Designing a minibinder against a type III secretion system chaperone

The target was a type III secretion system chaperone from Pseudomonadota.

Target sequence: MDVHTLISLFGERSGVPLALSDAGTLALQFADGVVLNLENAEQDGALHLYVVVGEDPHEDDARLLAYSAMLQANVFCHETAGGTLGLDDSTGDLMLTRRIDLAVADVEYLSEAIEMLVAAAGQWKTRLSAPMEAEDSVPMRAIEPSEQSQFSLRA

Starting binder: SPRERVAEIVAEMYKRDPDVKVTIEDEEIDGEPVVVATMEDEDGNEFEAIVDEDGNPMYVLKKKQ

All the structures and binding outcomes that follow came from computation, and none was measured.

In trial 1, the starting binder served as the template, meaning the best design so far, and received M58Y and Y59S in its fourth strand. Neither old residue had an identifiable partner, because the model could not place this binder reliably on the target. Predicted affinity was lower. The variant had no reliable placement either, so contacts could not explain the loss.

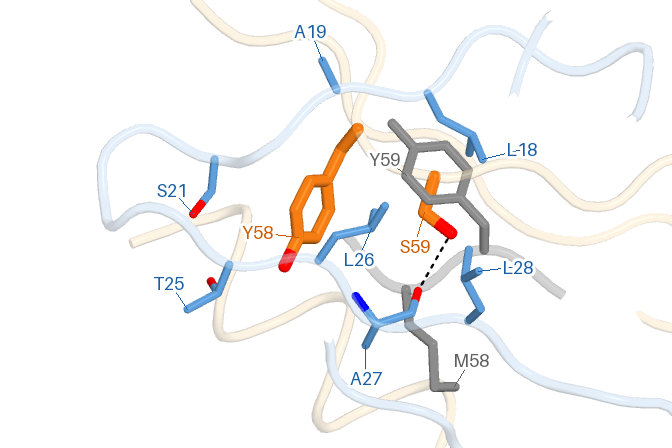
M58Y and Y59S near target L18, T25, L26, A27 and L28, with old side chains in gray, new ones in orange and target residues in blue. Here and below, any dashes link polar atoms that lie close in one sampled model; only those that persist from model to model count as bonds in the text.

Trial 2 tried Y59F alone, removing the hydroxyl from a tyrosine that still had no defined contacts. Predicted affinity was essentially unchanged. The binder's position remained uncertain, and the template kept its tyrosine.

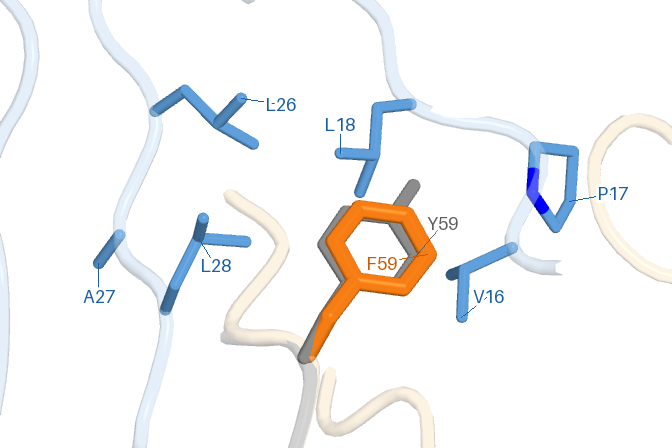
Y59F near target V16, P17, L18, L26, A27 and L28.

Trial 3 combined R16H, in the binder's first helix, with M58I. Again, the old residues had no known partners. The pair was disfavored by the calculation and dropped. With no dependable picture of the complex, the cause stayed unclear.

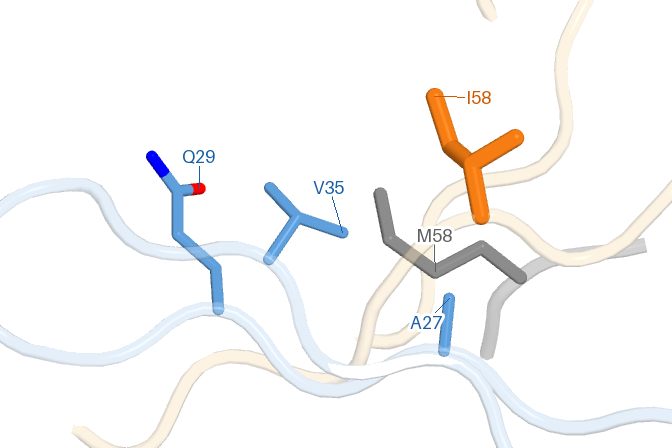
M58I near target A27, Q29 and V35.

Trial 4 paired P57T with Y59F, both in the fourth strand, where neither the proline nor the tyrosine had established contacts. Predicted affinity was far higher, and this design became the template. Now we had an interface to look at. The backbone of binder T57 hydrogen-bonded to that of target A27, and the backbone of F59 to target A27 and Q29, as happens when strands pair in a sheet. The F59 ring lay against a hydrophobic patch made of target V16, P17, L18, L26 and L28.

Why might that be? Proline has no backbone NH to donate and fits poorly into a regular strand, whereas threonine is at home there. Since Y59F alone had made little difference, replacing the proline probably allowed the pairing. P57T was not tested alone, though, so both mutations may have been needed.

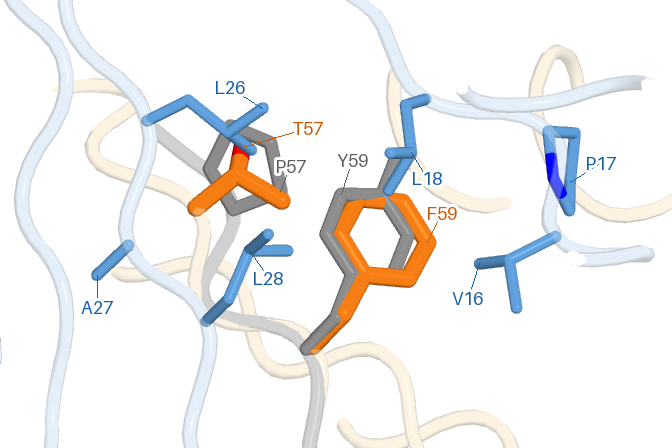
P57T and Y59F near target V16, P17, L18, L26, A27 and L28, with the old binder laid onto the new pose.

Trial 5 introduced M13D in the first helix, where the methionine rested against target P17. The mutation was predicted to weaken binding and was not kept. The aspartate still reached P17, but a short, charged side chain is probably a poor partner for a nonpolar proline ring. Aspartate also tends to destabilize helices.

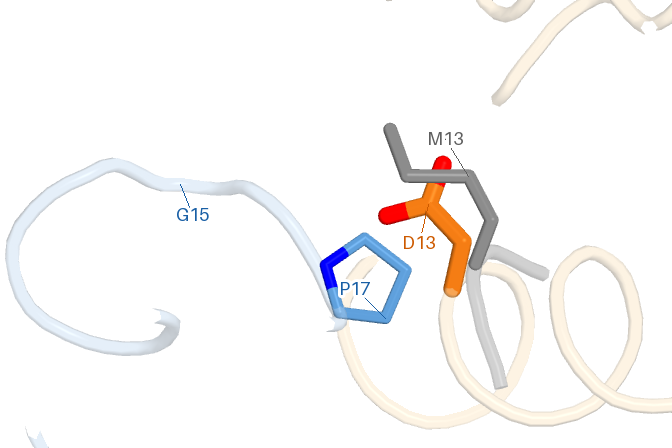
M13D near target G15 and P17.

Trial 6 made N56Q in the fourth strand, lengthening an asparagine that only brushed target T25, R154 and A155. The calculation showed no real preference, so N56 stayed. The glutamine did form a hydrogen bond to target T25, but such a bond may gain little over the bonds both groups could make with water.

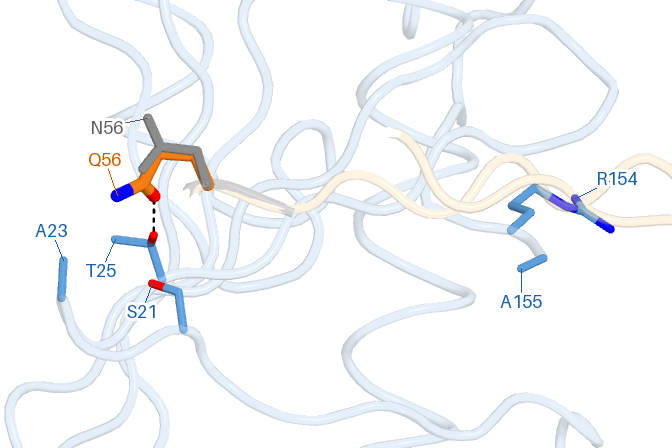
N56Q near target S21, A23, T25, R154 and A155.

Trial 7 brought together R16S and F59D. Binder R16 had hydrogen-bonded to the backbone of target V16 and leaned on P17, while F59 had covered the hydrophobic patch and paired with target A27 and Q29. Predicted affinity was much lower, and the template stood. The model could no longer settle on a binding mode. Putting a carboxylate on that patch in place of an aromatic ring was a likely cause, although the serine may have contributed.

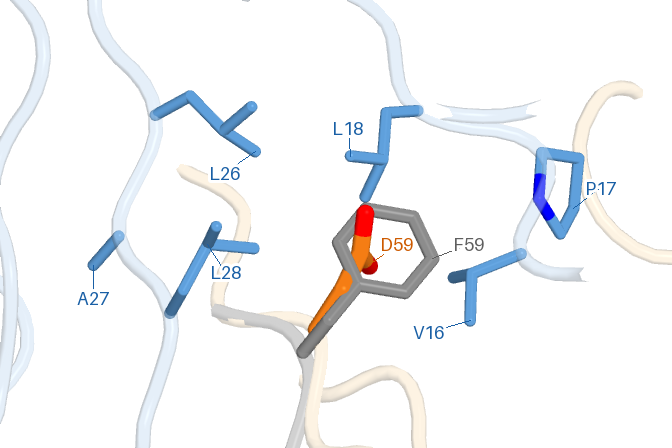
F59D near target V16, P17, L18, L26 and L28, with the variant laid onto the earlier design's pose.

Trial 8 combined R16E with N56L. The arginine had engaged target V16 and P17, and the asparagine had grazed target T25, R154 and A155. This pair was strongly disfavored by the calculation and discarded. Once more, the binder's placement became uncertain. A glutamate cannot donate the arginine's hydrogen bond and might be repelled by nearby target E12, but its effect could not be separated from the leucine's.

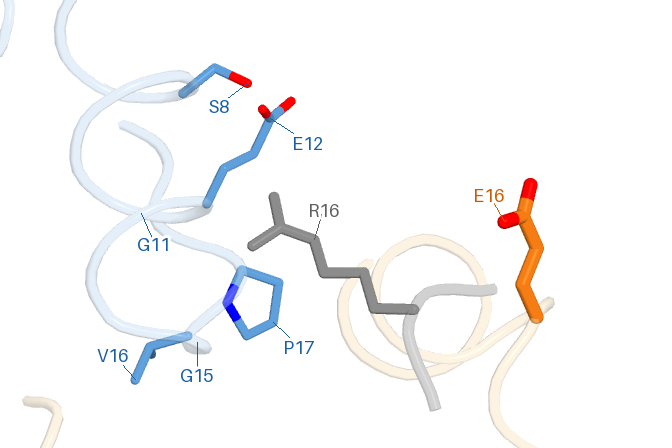
R16E near target E12, G15, V16 and P17, with the variant laid onto the earlier design's pose.

Trial 9 tested M58W, between binder T57 and F59. The methionine had lain against target A27, V35, F151 and L153. The mutation was predicted to weaken binding sharply, so M58 remained. No reliable complex emerged. Tryptophan is hydrophobic too, but its broad, rigid ring may not have fitted where a flexible methionine could, right beside the paired backbones.

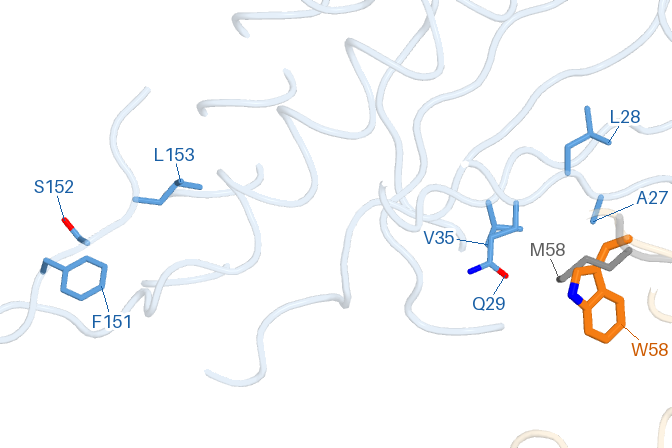
M58W near target A27, Q29, V35, F151 and L153.

Trial 10 changed the helix arginine alone, with R16L, giving up the side chain that hydrogen-bonded to target V16 and touched P17. Predicted affinity was higher, and L16 entered the template. The leucine nestled against both of those target residues. Evidently the hydrogen bond was dispensable, and this nonpolar loop seemed better served by a nonpolar cover. The earlier histidine, serine and glutamate variants fitted that reading, though each had carried another mutation.

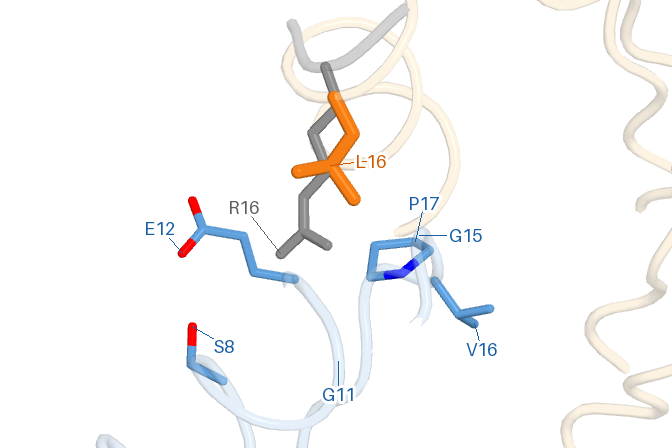
R16L near target E12, G15, V16 and P17.

Trial 11 moved to the binder's third strand with F47W. The phenylalanine had contacted target V16 and P17. The calculation disfavored the change, and the template was retained. The tryptophan touched only V16, and its extra bulk may have crowded the space where binder L16 and F59 also met the target loop.

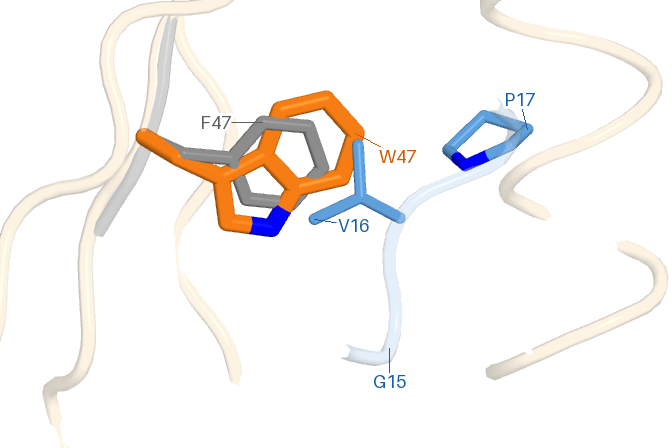
F47W near target G15, V16 and P17.

Trial 12 tried M58S, shortening a methionine that in this template lay on target A27 and V35. Predicted affinity was far lower, and the mutation was set aside. The model lost confidence in where the binder sat. Serine would leave most of that nonpolar surface uncovered, so, taken with the tryptophan result, the position appeared to need a hydrophobic side chain of moderate bulk.

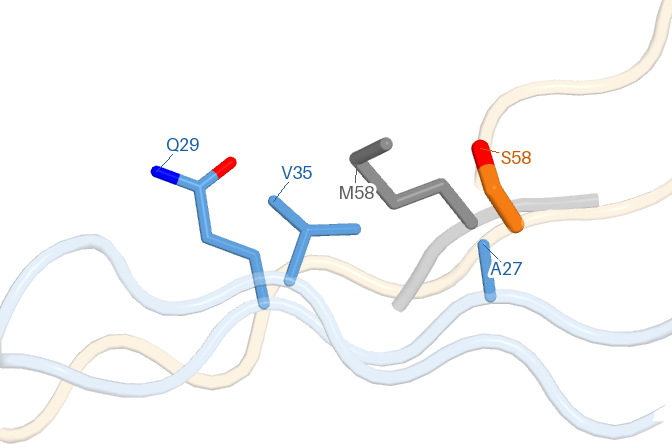
M58S near target A27, Q29 and V35.

Trial 13 placed K62P and K63P in the loop following the fourth strand. Binder K62 had only skimmed target Q29 and A31, and K63 had no consistent partner. Together they were predicted to strengthen binding, and both were carried forward. P63 now rested on target A31, which P62 touched lightly. The prolines may have stiffened the tail while adding a small nonpolar contact, though neither could be credited individually. Notice that, unlike the original P57, they lay beyond the stretch that paired with the target.

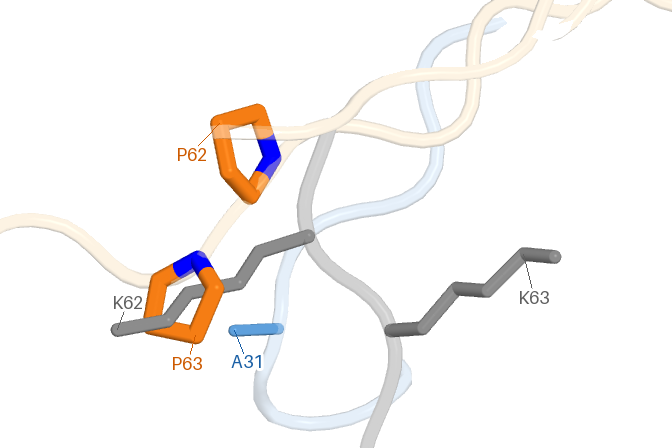
K62P and K63P near target A31, with the old binder laid onto the new pose.

Trial 14 made I24V in the binder's first strand, at a residue with no persistent contact with the target. Predicted affinity stayed about level, and I24 was kept. The valine made no lasting contact either, as one might expect of a conservative change away from the interface.

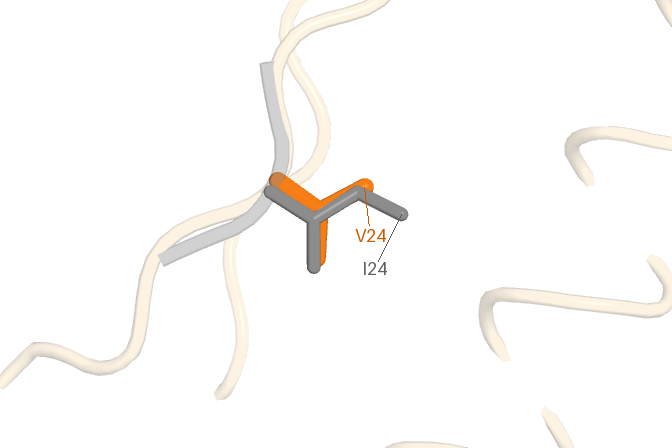
I24V, with no target residue close enough to be drawn.

Trial 15 revisited M58S, now on the template with the proline tail, where the methionine's only steady partner was target A27. It was predicted to weaken binding and was again rejected, although the penalty was milder than before. This time the complex held, with serine touching A27. Perhaps the new tail helped hold the binder in place, or the methionine simply had less contact to lose.

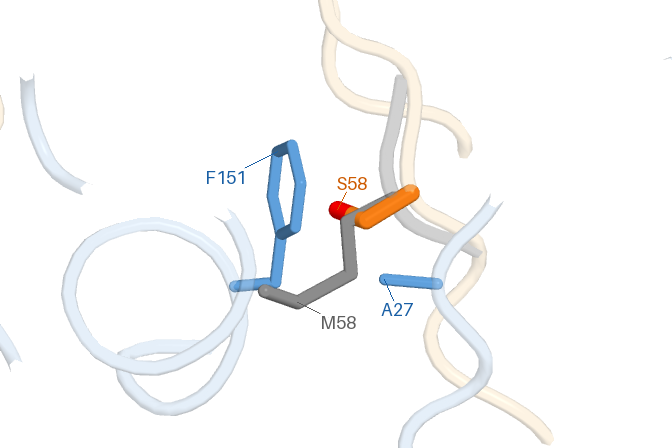
M58S near target A27 and F151, with the old binder laid onto the new pose.

Trial 16 introduced F47L, replacing the third-strand ring that lay against target V16 and P17. This mutation was favored by the calculation and joined the template. The leucine touched only V16, while binder L16 gained a contact with target G15. Remember that tryptophan had also lost P17, with the opposite outcome, so that contact could not explain the difference. Size was the likelier explanation, with the smaller residue letting the helix settle against the target loop.

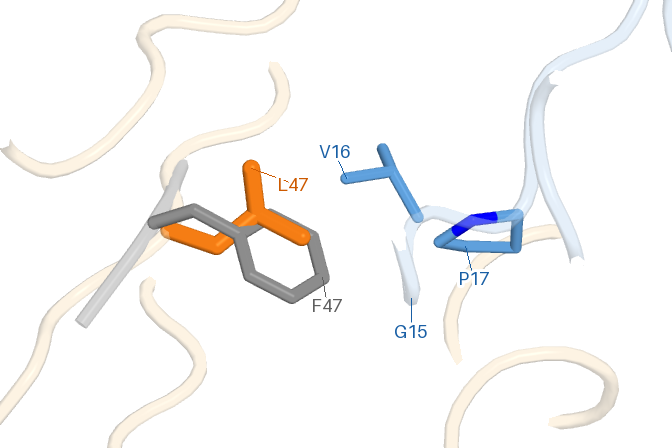
F47L near target G15, V16 and P17.

Trial 17 combined F59H and V60Q in the fourth strand. Binder F59 had spanned target V16, P17, L18, L26 and L28, and V60 had leaned on target Q29. Predicted affinity was much lower, so neither was adopted. The histidine preserved the backbone bonds to target A27 and Q29 but, within the patch, reached only V16 and L18. The glutamine scarcely met Q29. In the helix, binder L16 lost target G15 and V16, while binder E12 came against target P17. The mutations could not be separated, but strand pairing seemed insufficient without the hydrophobic packing around it.

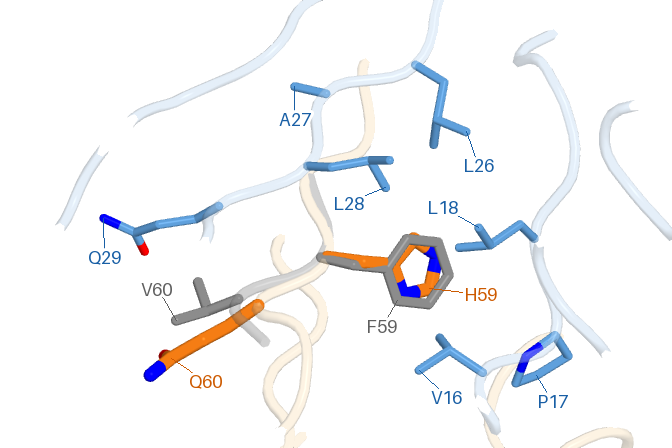
F59H and V60Q near target V16, P17, L18, L26, L28 and Q29.

Trial 18 tested L61H, just past the fourth strand. The leucine had contacted target V16, Q29 and F30, and its backbone had hydrogen-bonded to that of Q29. The calculation strongly disfavored the mutation, and the template stood. The histidine made only glancing contact with target V16, Q29 and A31, and the backbone bond was gone. Binder P63 also left target A31, while binder E12 again met target P17. A more polar ring probably could not take leucine's place between V16 and F30, loosening this end of the interface.

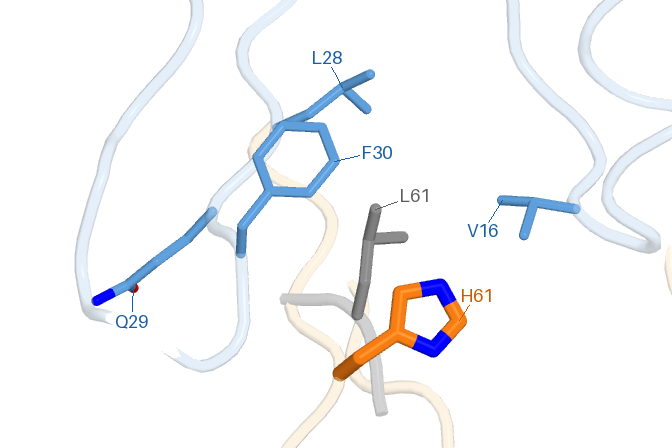
L61H near target V16, L28, Q29 and F30.

The best design overall was the one from trial 16, carrying R16L, F47L, P57T, Y59F, K62P and K63P. Its predicted affinity was far higher than the starting binder's, and its interface was modelled with confidence.

Final binder: SPRERVAEIVAEMYKLDPDVKVTIEDEEIDGEPVVVATMEDEDGNELEAIVDEDGNTMFVLPPKQ

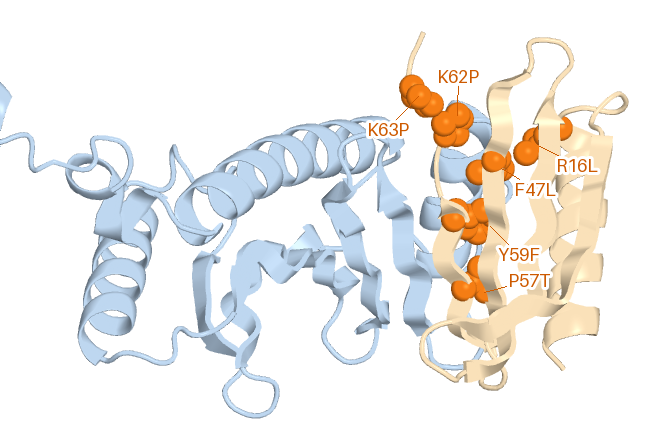
The final complex, with the target in pale blue, the binder in pale orange and the side chains that differ from the start as orange spheres.

So what did this target want? Above all, the predictions favored a binder strand that paired with target A27 and Q29, through the backbones of T57, F59 and L61. They favored hydrophobic side chains along that strand: phenylalanine at 59 on target V16, P17, L18, L26 and L28, leucine at 61 against V16 and F30, and methionine at 58 over A27 and V35. Binder V60 added contact with Q29, though it was never varied alone.

Around the target loop from G15 to P17, the predictions favored medium-sized nonpolar residues, namely methionine at binder position 13 and leucines at 16 and 47. At the edges, they favored the proline pair at 62 and 63 beside target A31, and accepted either asparagine or glutamine at 56, near target T25.

The choices to avoid, by the same calculations, were proline within the pairing strand, tryptophan at 47 or 58, serine at 58, aspartate at 13, histidine at 61 and, judging from paired mutations, polar or charged side chains at 59.